User: Which surface does this nanobody cover on its target, a bacterial MarR family transcriptional regulator?

Target: MTTKRSLDIQVKRIYDSPAPDDGSRVLIDRLWPRGVSKERAGLDAWEKELAPSDELRRWYGHDPDHYDEFAARYRQELAEPARAAELDRLRALARAGRLTLLTATKDLPHGHVRVLTDVLTSS

Starting nanobody: EVQLVESGGGLVQPGRSLTLSCAASGFTGDILYAGWYRQAPGKQRELVAAITKYGTNYADSVKGRFTISRDNAKNSIYLQMNSLRPEDTALYYCAAFEFFSPPIYWGQGTQVTVSS

Predicted starting complex, target first:
Amino acid sequence: MTTKRSLDIQVKRIYDSPAPDDGSRVLIDRLWPRGVSKERAGLDAWEKELAPSDELRRWYGHDPDHYDEFAARYRQELAEPARAAELDRLRALARAGRLTLLTATKDLPHGHVRVLTDVLTSS
Amino acid sequence: EVQLVESGGGLVQPGRSLTLSCAASGFTGDILYAGWYRQAPGKQRELVAAITKYGTNYADSVKGRFTISRDNAKNSIYLQMNSLRPEDTALYYCAAFEFFSPPIYWGQGTQVTVSS
């Protein structure tokens, strides 16, 4: 019986300097962050369709009192069949080495990337 | 049109070696991820080995016996399979995708059968 393989996923802000051990670097924001050139970002991919919908993002407004409902609705968005290929790519990268999910969001504990990390690891 | 074409499968005795090749064509950009997967009858497809420019990873069941490698000049991905066992019997598939959110491409598979 093979041991269940764990995924090596970290979360960083896109404004932090790339590190040699970041592995695959993937941006999970719908809009390109201001003040960041593509060259300096060092991205391997931009999975903007995995970011929360514009409707959900505007509704949430980074209000911590809404975080639990935001997370539930975002999980529903990620469960849609149209997202399966993007999620599979991220899981593939995380199995090949470290996956670094990047966002411009300041509040990482109450951000969408934590929810996405939980979805990637729960499958 | 992107194509991945596997070759090198066959019937071999336990303890022997095979090298699988995956010839990639039609990609317009560089390959970010390549992997070898396998599926035995009645079982789920499982990852065997994966490679990116950042490293390699292997299923526990093949670690130490199999080696994935990549030749960018020939646009090919290889799986060196040593010390083959009957439980390695499966249809082996190559998969790959490019940088920046392209679809995952799959080959048609090459059969590996390990039997006395």
């Amino acid at each position: 019986m093979t041991t269940k393989r764990s995924l090596d996923i970290q979360v960083k802000r896109i404004y932090d300097s790339p590190a040699p051990d970041d592995g695959s670097r993937v941006l999970i924001d719908r809009l390109w962050p201001r003040g960041v050139s593509k060259e300096r970002a060092g991205l391997d991919a931009w999975e903007k369709e995995l970011a929360p919908s514009d409707e959900l993002r505007r509704w949430y407004g980074h209000d911590p009192d809404h975080y639990d409902e935001f997370a539930a609705r975002y999980r529903q968005e990620l469960a849609e069949p149209a997202r399966a290929a993007e999620l599979d790519r991220l899981r593939a990268l995380a199995r090949a080495g470290r996956l670094t999910l990047l966002t411009a969001t300041k509040d990482l504990p109450h951000g969408h990337v934590r929810v996405l990390t939980d979805v990637l690891t729960s499958s | 049109e992107v194509q991945l074409v596997e070759s090198g499968g066959g019937l071999v005795q336990p303890g022997r070696s095979l090298t699988l090749s995956c010839a990639a064509s039609g990609f317009t950009g560089d390959i970010l991820y390549a992997g070898w997967y396998r599926q035995a009858p009645g079982k789920q497809r499982e990852l065997v080995a994966a490679i990116t420019k950042y490293g390699t990873n292997y299923a526990d069941s093949v670690k130490g016996r199999f080696t994935i490698s990549r030749d960018n000049a020939k646009n090919s991905i290889y799986l060196q399979m040593n010390s083959l066992r009957p439980e390695d019997t499966a249809l082996y598939y190559c998969a790959a995708f490019e940088f920046f959110s392209p679809p995952i491409y799959w080959g048609q598979g090459t059969q590996v059968t390990v039997s006395s």

Reply: It covers a helical stretch of the target that includes R89, A92, L93, R95 and A96, plus a neighbouring patch around G23, S24 and D44. All structures here are generated by a model, and the effects on binding are predicted from them rather than measured. Numbering is sequential along each chain, with no antibody scheme.

User: Each step modifies the incumbent, the best binder so far. Binder L32 lies against target D44 and L93, while binder Y54 contacts target G23 and S24 and hydrogen-bonds to D44. If I introduce L to Y at position 32 and Y to A at position 54, does binding go down?

Reply: Yes, predicted binding drops sharply, and no reliable pose emerges. Alanine may give up the ring's contacts, or tyrosine may crowd position 32; the two effects cannot be separated.

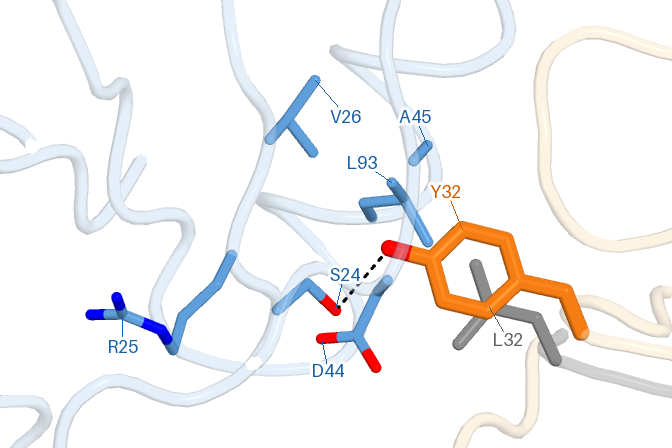
L to Y at position 32 near target D44 and L93, with the old side chain gray, the new one orange and target residues blue. Each close-up shows one of several predicted models, with close polar atoms joined by dashes; a bond that most other predictions lack is treated as absent in the text.

User: Binder Y58 only grazes target R5. After Y to G at position 58, with Y to L at position 54 beside target D44, is binding lower?

Reply: Yes, it is predicted to fall. Binder L54 touches only target G23, and G58 has no stable contact. Binder K53 gains a salt bridge to target D44, but hydrogen bonds to target W46 and R89 disappear. Leucine's side chain cannot hydrogen-bond to D44, which may contribute.

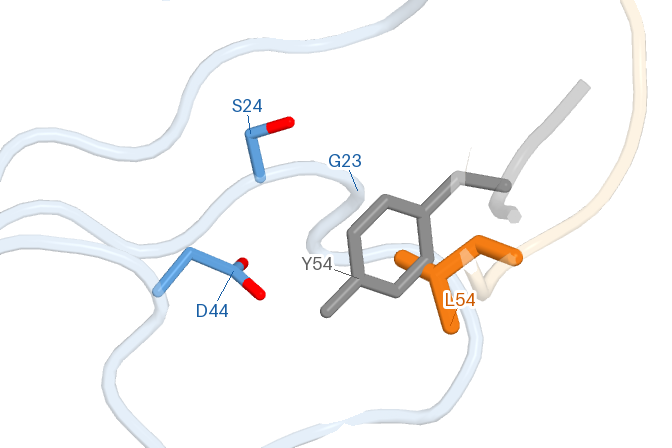
Y to L at position 54, with target G23, S24 and D44.

User: Binder I104 rests on target R89, and Y54 still bonds to target D44. Which direction does affinity move with Y to F at position 54 and I to L at position 104?

Reply: Steeply downward in the prediction, with no dependable pose. Losing the hydroxyl at 54 is a plausible cause, though the reshaped side chain at 104 could also matter.

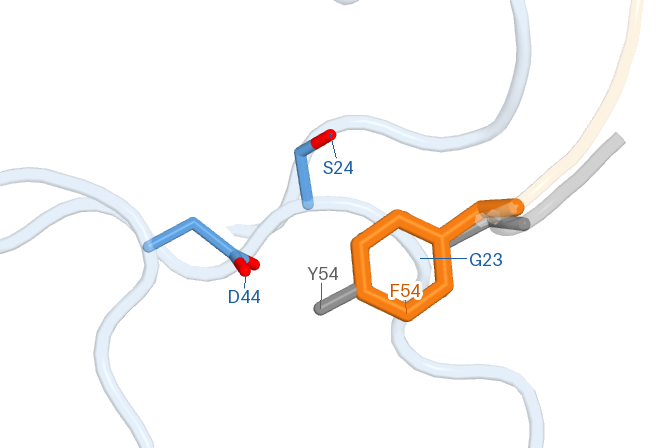
Y to F at position 54, with target G23, S24 and D44.

User: Binder Y33 covers target A92, L93 and A96, while Y54 covers the target's D44 patch. Tell me plainly whether Y to F at position 33 with Y to H at position 54 helps or harms.

Reply: It helps predicted binding, and this becomes the incumbent. F33 keeps the same partners. H54 keeps tyrosine's contacts, including the D44 hydrogen bond, and adds one to the target's G23 backbone, so a compact polar ring seems to suit this patch. Binder K53 gains a salt bridge to target D44 and binder F99 reaches target A45, although binder F100 loses its hold on target L43 and D44, and binder N57 its packing against target R95.

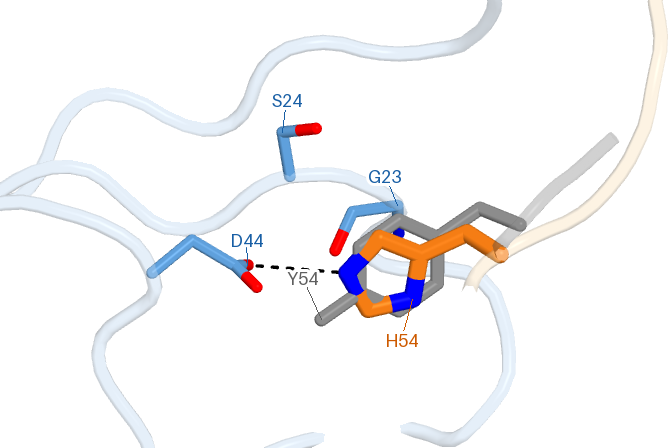
Y to H at position 54, with target G23, S24 and D44.

User: Binder N57 hydrogen-bonds to the backbone of target R95 and touches A96. If I introduce N to E at position 57, does binding go down?

Reply: Yes, it is predicted to drop heavily, with no trustworthy pose. Glutamate might look attractive near an arginine, but the existing bond is to the backbone. Asparagine's amide can donate a hydrogen bond there, which the longer, charged glutamate probably cannot replace.

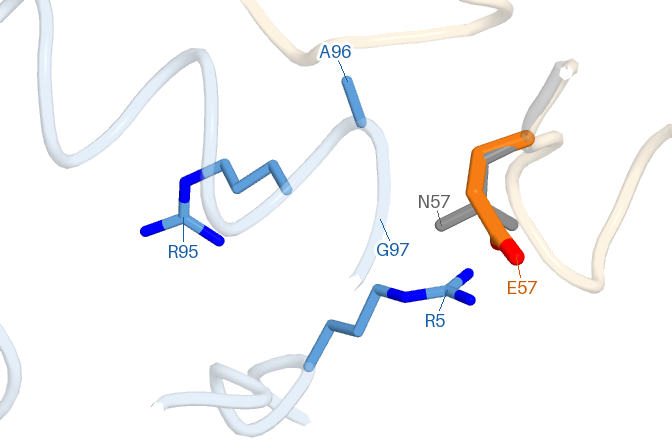
N to E at position 57, overlaid on the incumbent's pose near target R95 and A96.

User: Binder T56 brushes target A96, next to N57 and its backbone bond. After T to L at position 56 and N to M at position 57, is binding lower?

Reply: Yes, computed binding goes down. L56 remains peripheral, and M57 lies against target R95 and A96 without the hydrogen bond, a likely cost. Binder A50 also loses target A96, while binder I104 gains packing against target R89.

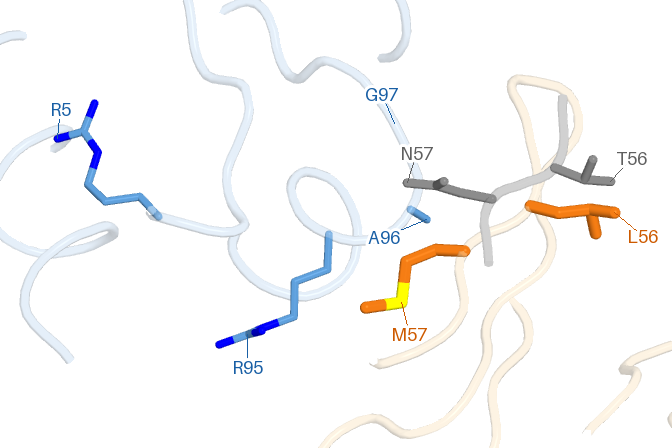
T to L at position 56 and N to M at position 57, with target R95 and A96.

User: Binder K53 pairs with target D44, and binder P103 skims target A85 and R89. Which way does affinity move with K to R at position 53 and P to M at position 103?

Reply: Upward, by prediction, so both join the incumbent. R53 keeps the salt bridge, M103 stays marginal, and binder I104 settles against target R89. Arginine may meet the carboxylate better, or removing proline may let CDR3 adjust; this step cannot tell which.

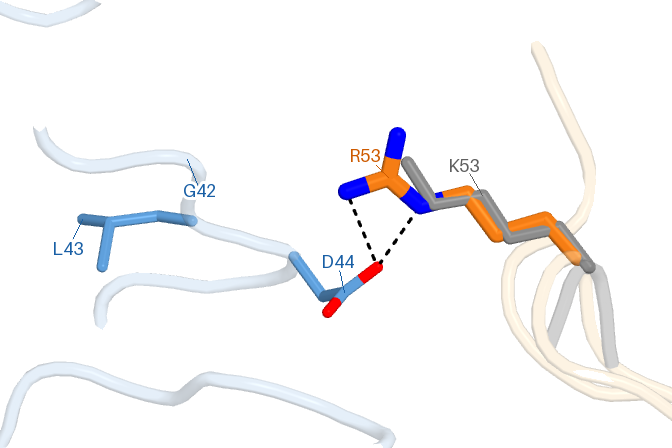
K to R at position 53, with target G42, L43 and D44.

User: Binder N57 bonds to target R95, and binder P102 makes a backbone hydrogen bond to target R89. Does N to Y at position 57 with P to L at position 102 help or harm?

Reply: It harms predicted binding greatly. Both bonds vanish and the pose shifts, leaving Y57 against target R95 and A96 and L102 hardly in contact. Binder T52 and G55 gain hydrogen bonds to target A96, but binder F33 and A50 lose their packing on it. The original bonds may help position the binder along the helix.

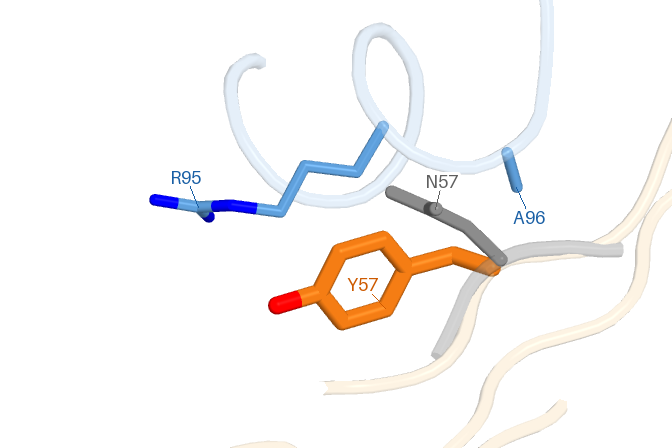
N to Y at position 57 near target R95 and A96, with the old binder overlaid on the new pose.

User: Binder F33 sits on target A92, L93 and A96. If I introduce F to Y at position 33, does binding go down?

Reply: No, predicted binding holds about steady, and the incumbent keeps F33. The contacts are unchanged, so the hydroxyl seems unimportant. This also points to H54 as the likely source of the earlier paired gain.

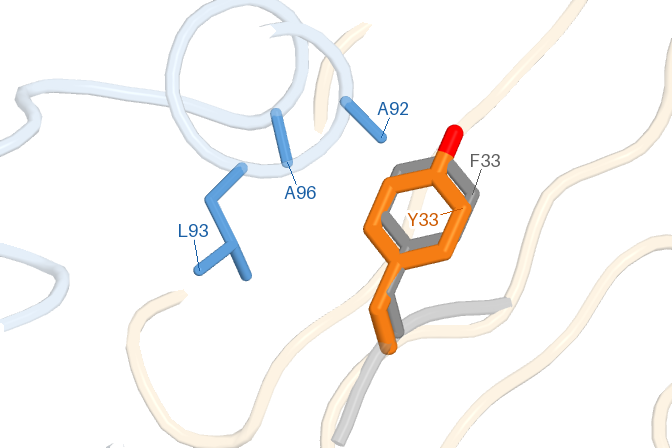
F to Y at position 33, with target A92, L93 and A96.

User: Binder M103 just reaches target A85 and R89. After M to T at position 103, is binding lower?

Reply: No, it stays roughly level in the model, and M103 remains. Threonine makes the same faint contacts, suggesting that methionine itself adds little.

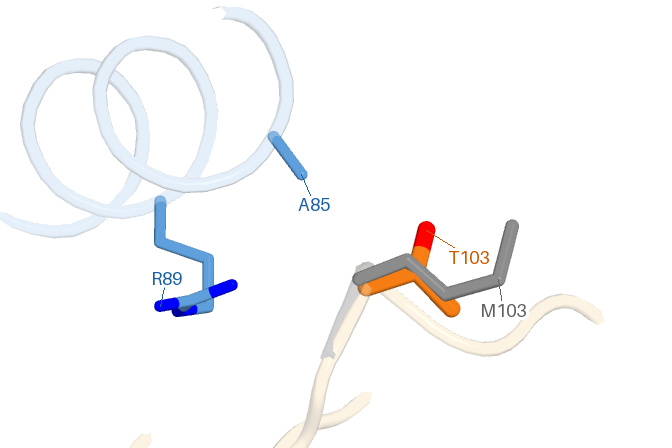
M to T at position 103, with target A85 and R89.

User: Binder A59 grazes target R5, and N57 holds the target's R95 backbone. Where does affinity go with N to L at position 57 and A to L at position 59?

Reply: Far downward in the prediction, without a credible pose. Leucine is close to asparagine in size but lacks the amide, which may explain it, although added bulk at 59 could contribute.

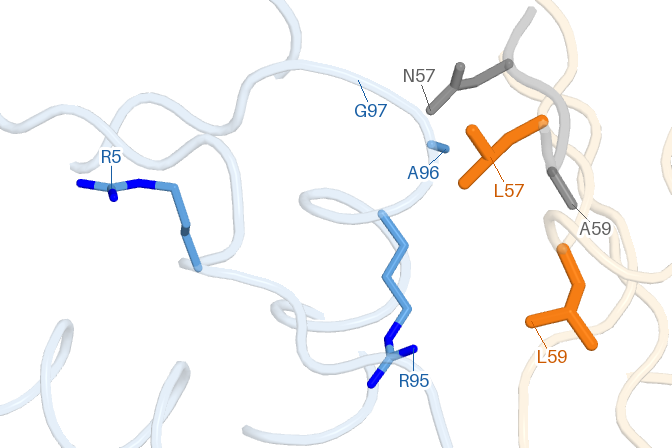
N to L at position 57 and A to L at position 59, with target R5, R95 and A96.

User: Take N to V at position 57 alone, at that same contact with target R95 and A96. Does it help or harm?

Reply: It harms modelled binding severely, and no reliable pose results. Like every other replacement tried here, valine lacks the short amide that appears to anchor the binder to the target's backbone.

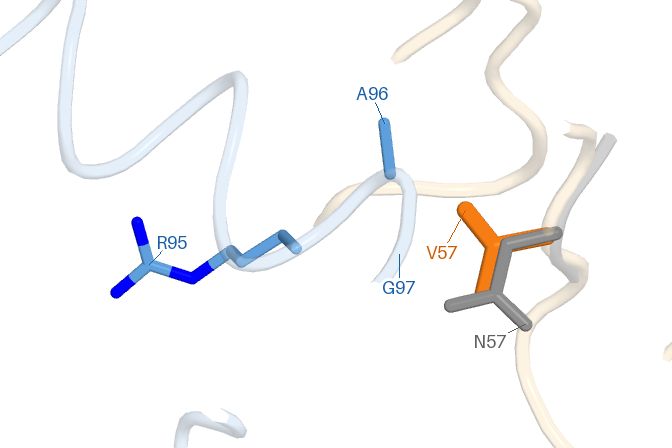
N to V at position 57, overlaid on the incumbent's pose near target R95, A96 and G97.

User: Binder S101 now makes a backbone hydrogen bond to target R89, and binder I104 lies against target D88 and R89. If I introduce S to W at position 101 and I to R at position 104, does binding go down?

Reply: Yes, predicted binding plunges, and the placement is uncertain. Tryptophan may be too bulky, or the new arginine may be repelled by target R89.

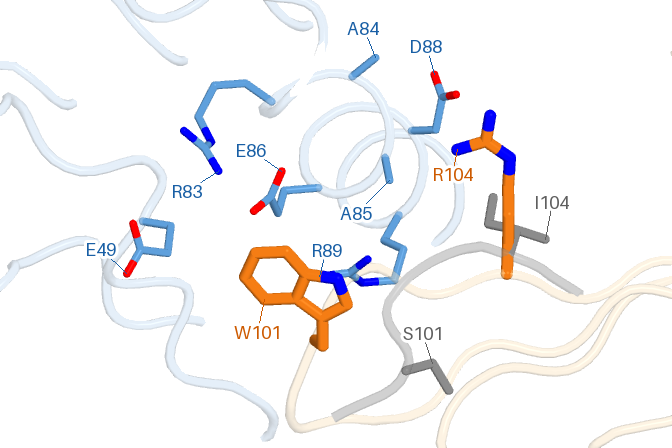
S to W at position 101 and I to R at position 104, overlaid on the incumbent's pose near target D88 and R89.

User: Binder F99 contacts target D44, A45 and W46, with F33 still on the helix. After F to Y at position 33 and F to P at position 99, is binding lower?

Reply: No, it is predicted to stay about level, so the incumbent stands. P99 trades the ring's packing for a backbone hydrogen bond to target R89, while binder P102 loses its own. The ring at 99 appears dispensable.

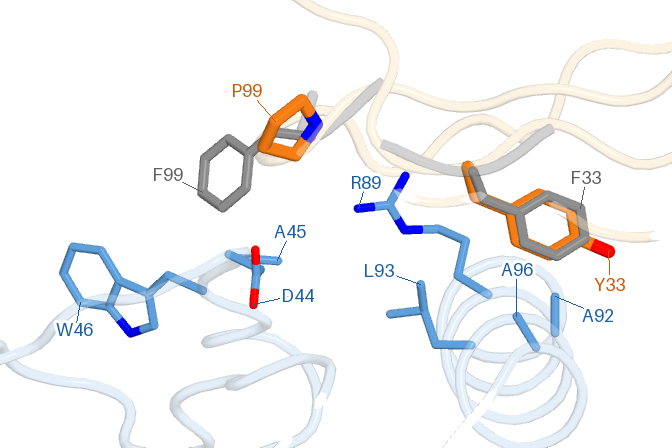
F to Y at position 33 and F to P at position 99, with target D44, W46, R89 and L93.

User: Binder E98 has no lasting contact with the target. Which direction does affinity move with E to D at position 98?

Reply: Upward, as computed, and D98 enters the incumbent. It has no stable target contact either, and binder F33 loses its packing on target L93, so the contacts do not explain the gain.

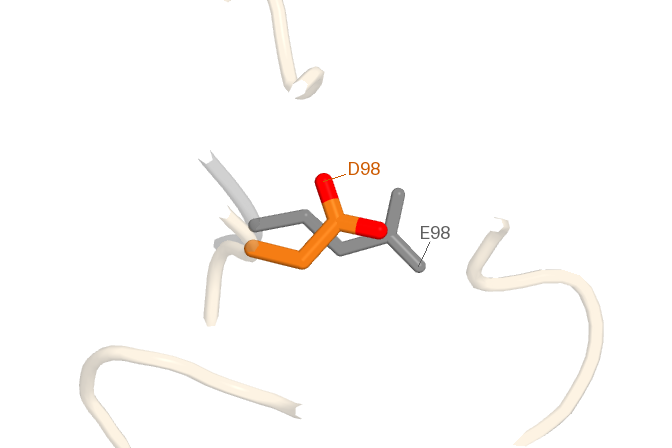
E to D at position 98, with no target residue close enough to draw.

User: Binder T52 lightly touches target S24, L93 and A96, and binder F97 presses on target R89, A92 and L93. Does T to S at position 52 with F to P at position 97 help or harm?

Reply: It harms expected binding badly, leaving no convincing pose. Proline removes a ring from the helix face and may distort CDR3, though the substitution at 52 could share the blame.

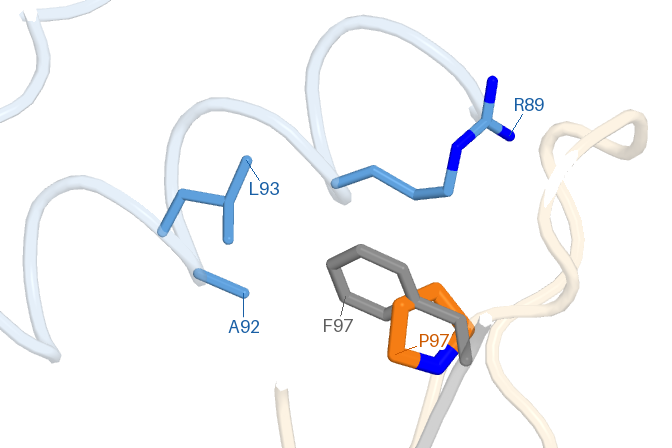
F to P at position 97, overlaid on the incumbent's pose near target R89, A92 and L93.

User: Binder F97 retains those helix contacts, and F99 rests on target D44 and A45. If I introduce F to Y at position 97 and F to S at position 99, does binding go down?

Reply: No, predicted binding is about the same, and neither is kept. Y97 lies against target R89 and L93 and hydrogen-bonds to the R89 backbone, while S99 makes no stable contact. Either ring seems acceptable at 97, although the new bond could be masking a loss at 99.

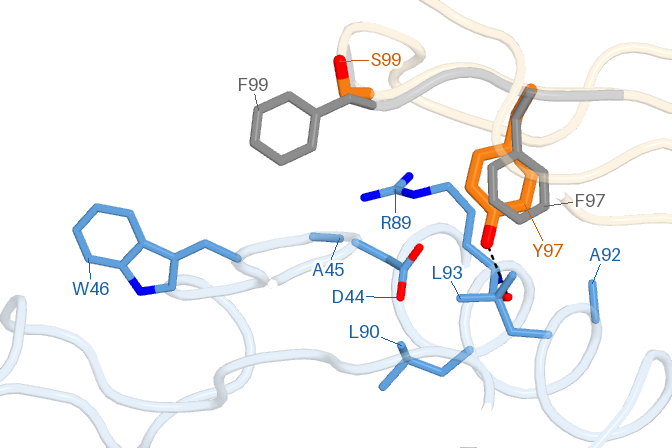
F to Y at position 97 and F to S at position 99, with target D44, A45, R89 and L93.

User: Which design is best overall?

Reply: The incumbent carrying F33, R53, H54, D98 and M103, which is predicted to bind far better than the start, with a confidently modelled interface.

Its sequence: EVQLVESGGGLVQPGRSLTLSCAASGFTGDILFAGWYRQAPGKQRELVAAITRHGTNYADSVKGRFTISRDNAKNSIYLQMNSLRPEDTALYYCAAFDFFSPMIYWGQGTQVTVSS

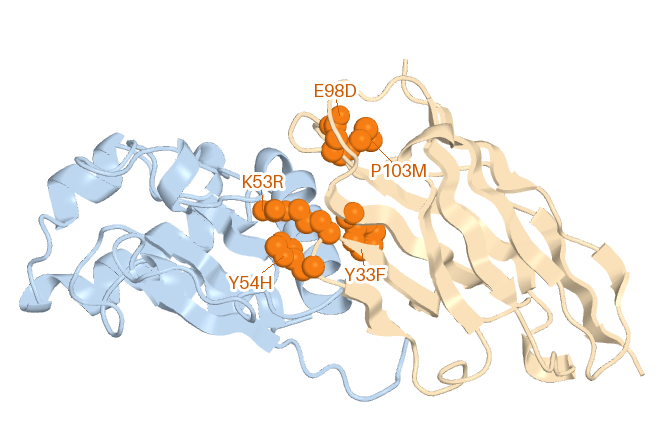
The final complex, with the target pale blue, the binder pale orange and side chains that differ from the start as orange spheres.

User: What does this target want from a binder?

Reply: The predictions favor hydrogen bonds to its backbone alongside aromatic packing on its helix. Binder position 57 prefers asparagine, bonded to target R95. Position 54 prefers histidine, bonded to target G23 and D44, with a positive residue at 53 also pairing with D44. Against the target's helix from R89 to A96, they favor phenylalanine or tyrosine at binder positions 33 and 97, and keeping binder S101, P102 and I104 around target R89. Aspartate is favored at binder position 98 for unclear reasons, while 99 and 103 look tolerant.

They argue most clearly against acidic or hydrophobic replacements for binder N57. On the weaker evidence of paired substitutions, they also disfavor nonpolar side chains at 54, proline at 97, and extra bulk or positive charge at 101, 102 and 104.